An isoleucine on the face of a helix lies at the heart of this binding site, with methionine and leucine nearby and charged side chains around them. The target is a response regulatory domain-containing protein from Nitrospirota, and the binder was a 123-residue nanobody.

Target sequence: MAEKILVVDDELLILSVIEKALSKEGYKIIKARNMEEFIISLRQAPFNMLITDVYMDWNTADGIISEVKEVSPSIKVLCMSGSADKSKKYPFIEKPFKISDLRKKVRDILDELS

Starting nanobody: QVQLVETGGGLVQAGGSLRLSCAASGSTSRIYFMGWFRQAPGKEREFVATIFVRSGRTYYADSVKGRFTISRDNGKNMVYLQMHSLKPEDTAIYYCAALGRAPGSSSAYELYWGQGTQVTVSS

Modelled complex:
Amino acid sequence: MAEKILVVDDELLILSVIEKALSKEGYKIIKARNMEEFIISLRQAPFNMLITDVYMDWNTADGIISEVKEVSPSIKVLCMSGSADKSKKYPFIEKPFKISDLRKKVRDILDELS
Amino acid sequence: QVQLVETGGGLVQAGGSLRLSCAASGSTSRIYFMGWFRQAPGKEREFVATIFVRSGRTYYADSVKGRFTISRDNGKNMVYLQMHSLKPEDTAIYYCAALGRAPGSSSAYELYWGQGTQVTVSS
Repeated sequence: MAEKILVVDDELLILSVIEKALSKEGYKIIKARNMEEFIISLRQAPFNMLITDVYMDWNTADGIISEVKEVSPSIKVLCMSGSADKSKKYPFIEKPFKISDLRKKVRDILDELS
Repeated sequence: QVQLVETGGGLVQAGGSLRLSCAASGSTSRIYFMGWFRQAPGKEREFVATIFVRSGRTYYADSVKGRFTISRDNGKNMVYLQMHSLKPEDTAIYYCAALGRAPGSSSAYELYWGQGTQVTVSS
């Protein structure tokens, strides 16, 4: 079974880049760019990983993580942040990022024993 | 395995109020969220509001914030959408939706839909 990753970001270009980069590594990628797509995507739970932007017009990373954990309690989390973001609760990758750094970070997190 | 029935739709003048209700029956103990979507003629179905059952968190589309309120009756598996300051652009079929566990699966989820109730706001 391919590992399933939910990716949440309100920027369509970022979602497309992440999907293309990670799908080539054999992951199944589910994208959500707004609350509507996020709500509908939860039907595809469980997920192995959530990659979420820290700030979105329609929610925060903490809100997204809380609701996804209801349907995927063991989910691994990677936050995406800009230069002004200060969250240290979850692993994160800073935008802009290299595709190789994204792929490595995702694999390292998924390989961690919980 | 979850059945959803909407009531409370109708015709209302702009600026008016309306309250929609959704009754859930069947395997309701495994519902994770309930919410409302709407579909205007010629448009795609769009999100209106949701309430997450365990956290109690509510979320709203920007177009309805401050005018619509979603709430849930914990004891009766009912969800409500209180609509105020209605506008002609709120005219749509309103659908109740719920996410719950799929029948016969410990890991799969299903999004259940009601049949919809018509809301028409006249100018």

All structures and binding outcomes described here were computed, and none was measured. Residues are numbered sequentially along each chain, without an antibody numbering scheme.

## Step 1: L111I

Leu111, in the binder's CDR3 loop, only grazed target Ile40 and Arg43. The L111I variant was predicted to bind more strongly than the starting design, and the change was kept. Isoleucine packed against both residues, probably because branching nearer the backbone placed the same nonpolar bulk closer to them.

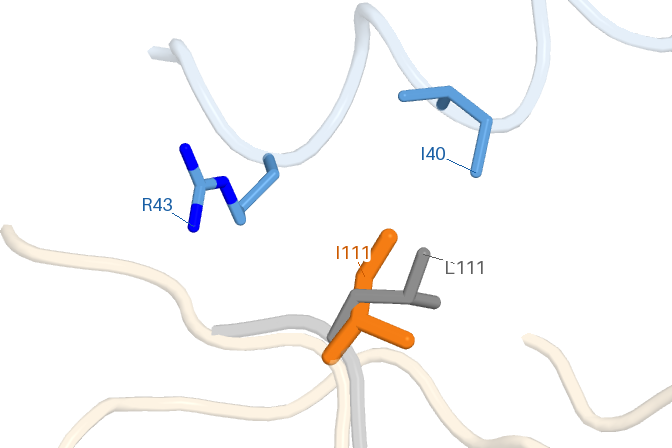
L111I beside target Ile40 and Arg43, with the old side chain gray, the new one orange and target residues blue. In every panel, a dashed line is a polar contact in that particular model; the description keeps to bonds found in a majority of the models.

## Step 2: S55Y

Ser55 in CDR2 made a hydrogen bond to target Glu67. In the model, S55Y looked like a setback, so serine stayed. Tyrosine lost the bond and merely brushed target Glu70. Its ring presumably carried the hydroxyl too far out to serve the original partner.

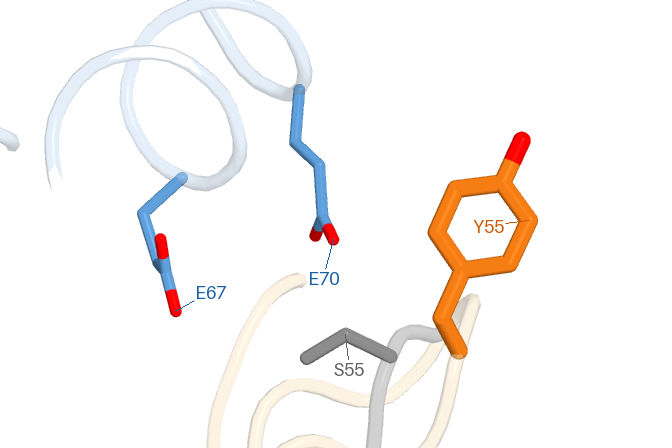
S55Y with target Glu67 and Glu70.

## Step 3: F33N

Phe33 in CDR1 rested against target Ile39 and Leu42. Against the best design so far, F33N lost on predicted affinity and was dropped. Asparagine scarcely reached Ile39, and binder Tyr109 lost a hydrogen bond to the backbone of target Val71. A small polar amide was apparently poor cover for this hydrophobic patch, even with a new salt bridge between binder Arg54 and target Glu70.

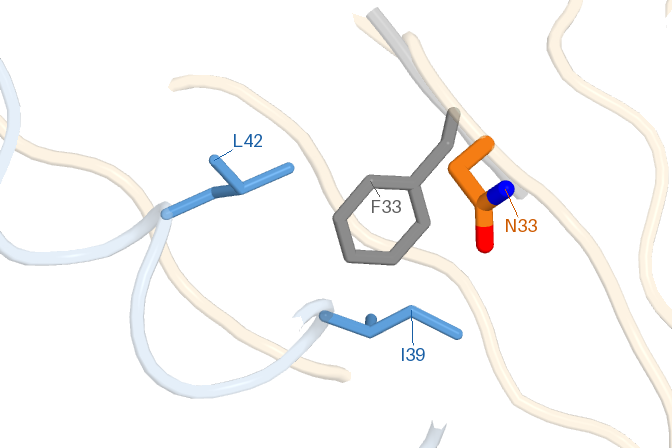
F33N with target Ile39 and Leu42.

## Step 4: Y109I

Tyr109 in CDR3 touched target Arg43, Ala45 and Val71, and hydrogen-bonded to the Val71 backbone. For Y109I, the computed verdict was neutral, and tyrosine stayed. Isoleucine kept only the packing against Arg43 and Val71, while binder Phe33 and Phe52 lost some hydrophobic contact. In possible compensation, binder Arg30 and Arg54 formed salt bridges with target Glu70, and binder Arg57 met target Gly63.

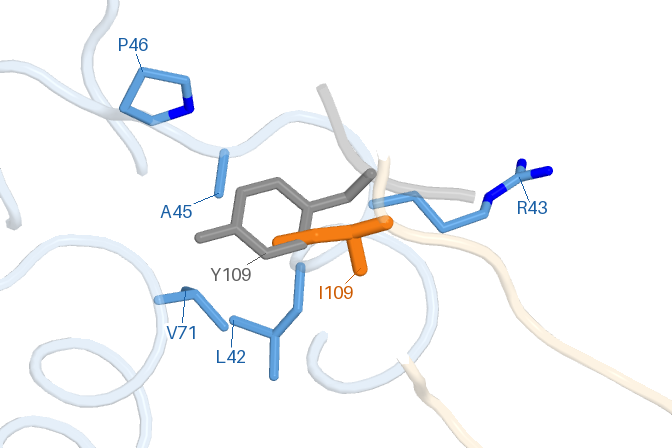
Y109I with target Leu42, Arg43, Ala45, Pro46 and Val71.

## Step 5: S55K

Binder Ser55, still bonded to target Glu67, was changed to lysine. Binding was expected to be poorer, and the change was discarded. Lysine hydrogen-bonded to target Ser66 instead, and binder Phe52 left target Ile39, although the Arg54 salt bridge appeared. Despite its complementary charge, lysine seemed too long to take over serine's bond.

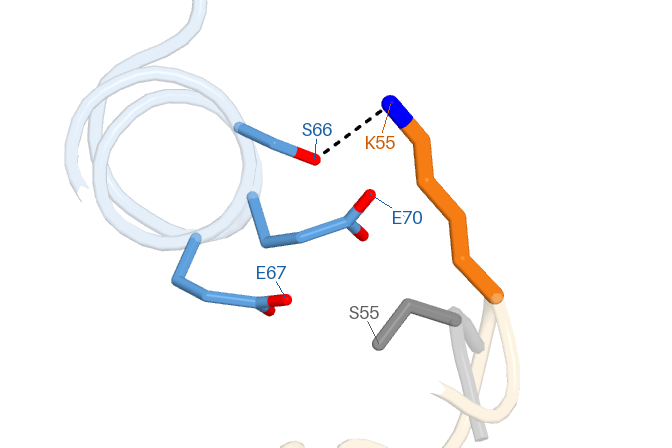
S55K with target Ser66, Glu67 and Glu70.

## Step 6: L99V

Leu99 in CDR3 lay against target Leu42 and Arg43. When L99V was modeled, the complex was greatly destabilized, so leucine remained. No reliable binding arrangement emerged, leaving no contacts to explain the loss. Valine is one carbon shorter and may have lacked the necessary reach.

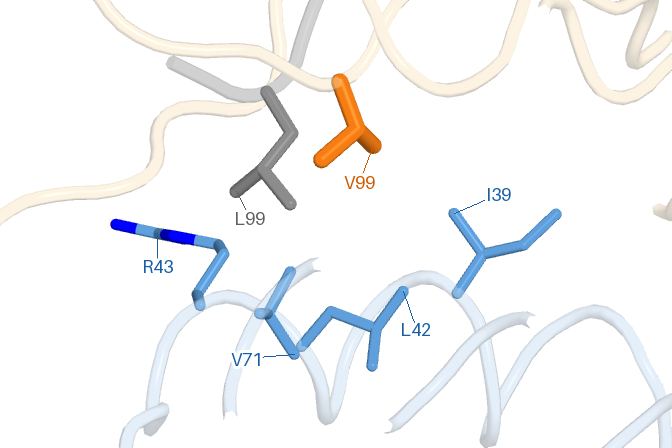
L99V with target Ile39, Leu42, Arg43 and Val71.

## Step 7: Y59L

Tyr59 in CDR2 contacted target Met35 and Asn59 and hydrogen-bonded to Glu67. The Y59L variant was predicted to bind on par with the best design so far and was not adopted. Leucine settled against target Met35 and Ile39. Binder Ser55 switched its bond to target Glu70, which binder Phe52 also touched, and binder Arg57 bonded to target Asn59. These gains plausibly offset the bonds lost at Glu67.

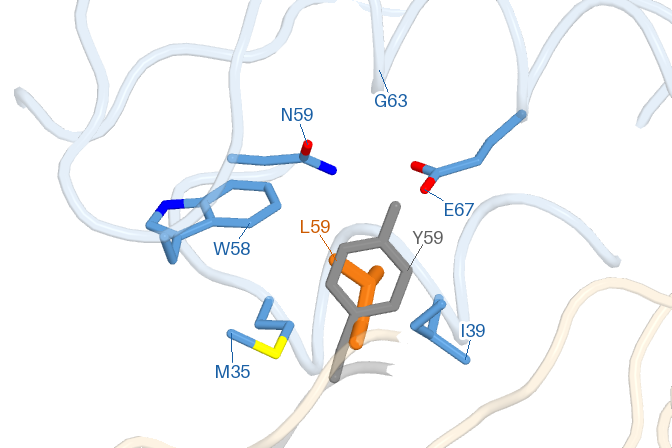
Y59L with nearby target residues, including Met35, Ile39, Asn59 and Glu67.

## Step 8: R57N

Arg57 in CDR2 skimmed target Asp62, Gly63, Ser66 and Glu67. The R57N mutant looked like an improvement in the prediction and was carried forward with L111I. Asparagine hydrogen-bonded to Glu67, and binder Arg54 paired with target Glu70. A short amide making a definite bond probably suited this spot better than a long, flexible cation with no firm partner.

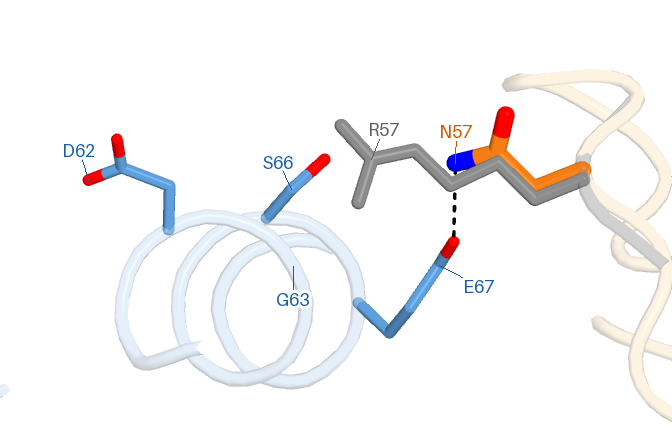
R57N with target Asp62, Gly63, Ser66 and Glu67.

## Step 9: Y32V

Tyr32 in CDR1 leaned on target Glu70 and Val71. Against the best design so far, Y32V won on predicted affinity and joined the retained changes. Valine kept both contacts, while the binder's framework Phe47 gained packing against target Ile39 and binder Tyr109 lost its bond to Val71. The smaller side chain may have let the nanobody sit more snugly on the hydrophobic patch.

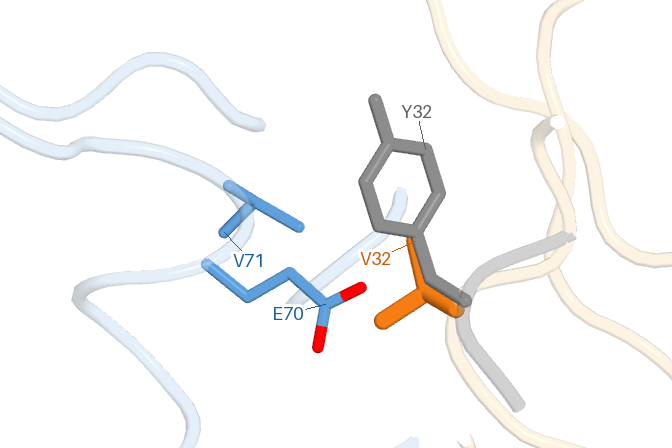
Y32V with target Glu70 and Val71.

## Step 10: F33Y

Binder Phe33, covering target Ile39 and Leu42, was given a hydroxyl. The modeled verdict on F33Y was neutral, and phenylalanine stayed. Tyrosine packed against Ile39 and bonded to its backbone, and binder Tyr59 bonded to target Asn59. However, binder Phe37 lost target Glu36 and Ile39, and binder Phe47 lost its backbone hydrogen bond to Glu36. The gains and losses appeared to cancel.

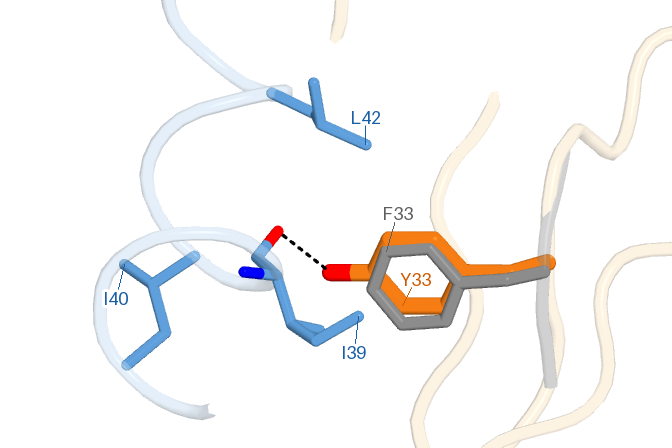
F33Y with target Ile39, Ile40 and Leu42.

## Step 11: S107T

Ser107 in CDR3 made only glancing contact with target Ala45 and Pro46. With S107T, binding was expected to be comparable, and the change was set aside. Threonine touched them just as lightly, suggesting that its extra methyl found nothing to fill.

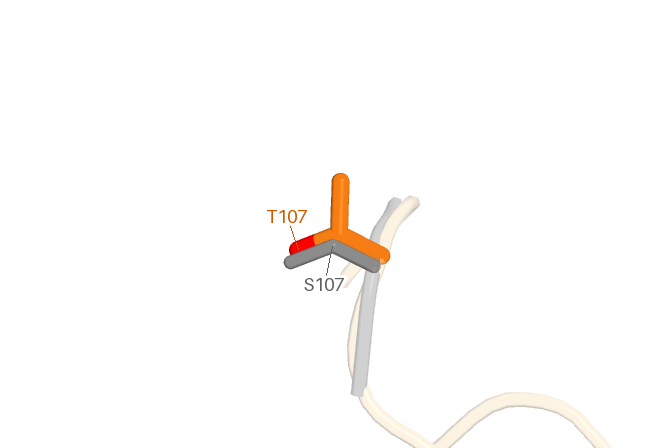
S107T, with no target residue close enough to be drawn.

## Step 12: Y109F

Binder Tyr109 still lay against target Arg43, Ala45 and Val71, now without its hydrogen bond. When Y109F was modeled, the stability of the complex was essentially unaffected, and tyrosine was retained. Phenylalanine kept the same partners, so the hydroxyl seemed dispensable. Binder Val32 slipped from target Glu70, and binder Phe37 and Phe47 from target Ile39, at no evident cost.

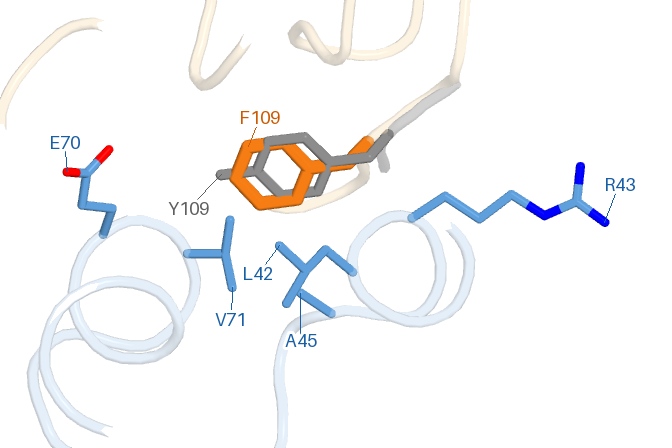
Y109F with target Leu42, Arg43, Ala45, Glu70 and Val71.

## Step 13: E110D

Glu110 in CDR3 formed a salt bridge with target Arg43. The E110D variant was predicted to match the best design so far and was not kept. The shorter aspartate hardly reached the arginine. The bridge may have contributed little, as is common when water competes for surface charges.

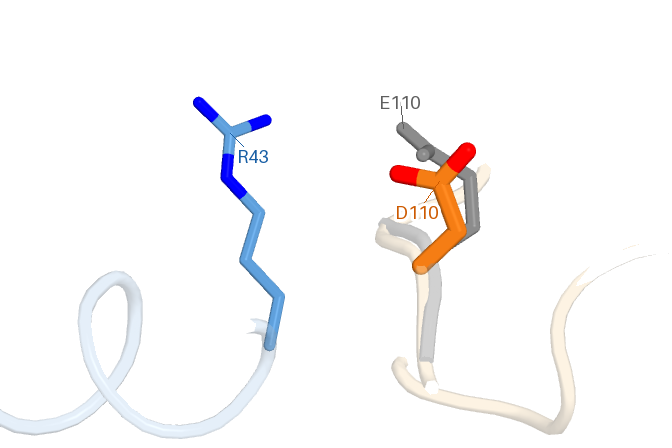
E110D with target Arg43.

## Step 14: S55T

Binder Ser55, a hydrogen-bond partner of target Glu67, was changed to threonine. In the model this looked like a wash, and serine stayed. Threonine preserved the bond and also packed against Glu67. Taken with the tyrosine and lysine results, this suggested that the position favored a hydroxyl close to the backbone.

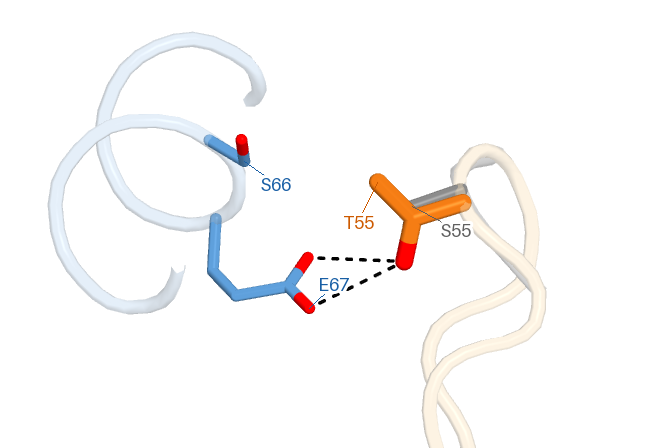
S55T with target Ser66 and Glu67.

## Step 15: G104S

Gly104 in CDR3 had no lasting contact with the target. G104S tied with the best design so far on predicted affinity and was left out. Serine found no partner either, and the loop apparently tolerated a small side chain.

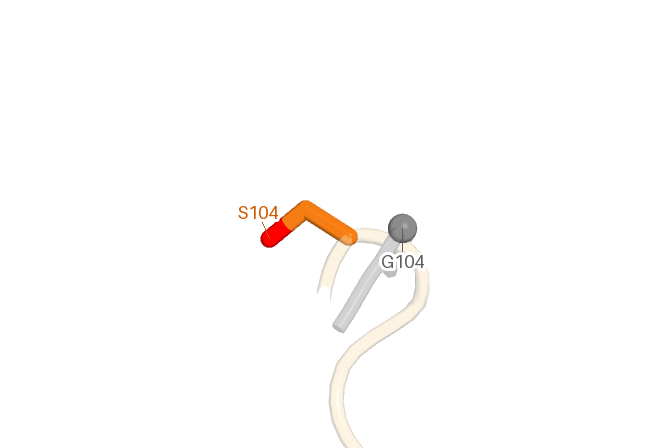
G104S, with no target residue near enough to show.

## Step 16: T58R

Thr58 in CDR2 did not consistently touch the target. The computed verdict on T58R was neutral, so threonine remained. Arginine also stayed unengaged, suggesting that positive charge without a partner offered little, despite the site's glutamates.

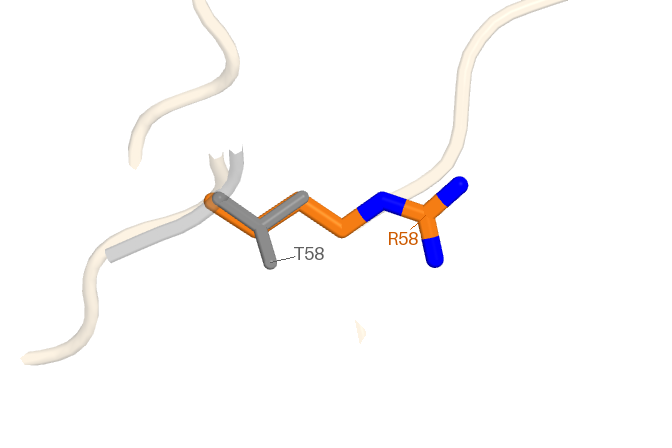
T58R, with no target residue within drawing range.

## What the target wants

The best design overall carried Y32V/R57N/L111I. It was predicted to bind far better than the starting nanobody, and its interface was modeled with confidence.

Final nanobody: QVQLVETGGGLVQAGGSLRLSCAASGSTSRIVFMGWFRQAPGKEREFVATIFVRSGNTYYADSVKGRFTISRDNGKNMVYLQMHSLKPEDTAIYYCAALGRAPGSSSAYEIYWGQGTQVTVSS

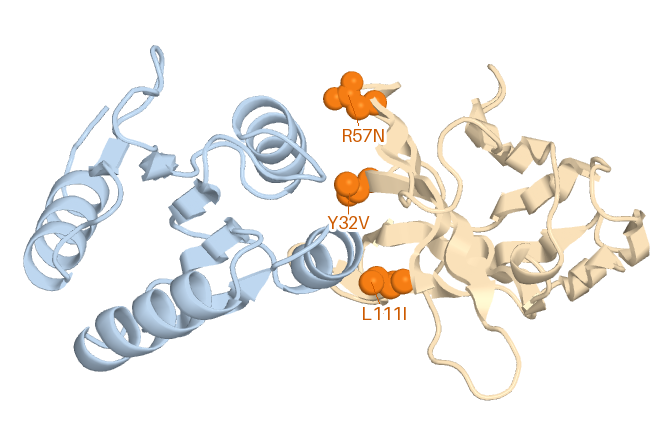
The final complex, with the target pale blue, the binder pale orange and the Y32V/R57N/L111I side chains as orange spheres.

The predictions favored hydrophobic cover for target Met35, Ile39 and Leu42, supplied largely by binder Phe33, Phe37, Phe47 and Phe52, though only Phe33 was varied. Beside target Arg43, they favored leucine at binder position 99 and isoleucine at 111. Near target Val71, compact valine suited binder position 32, while 109 accepted tyrosine, phenylalanine or isoleucine.

Target Glu67 was best served by short, neutral hydrogen-bond donors: serine or threonine at binder position 55 and asparagine at 57. Binder Tyr59 added another bond, although leucine did about as well there.

The changes to avoid, by these predictions, were shortening binder Leu99 to valine, replacing the ring at 33 with a small polar group, and putting a long side chain at 55. Salt bridges were a poor guide, since the one from binder Arg54 to target Glu70 accompanied better, worse and unchanged outcomes. Close nonpolar fit and donors of suitable length appeared to matter more than added charge.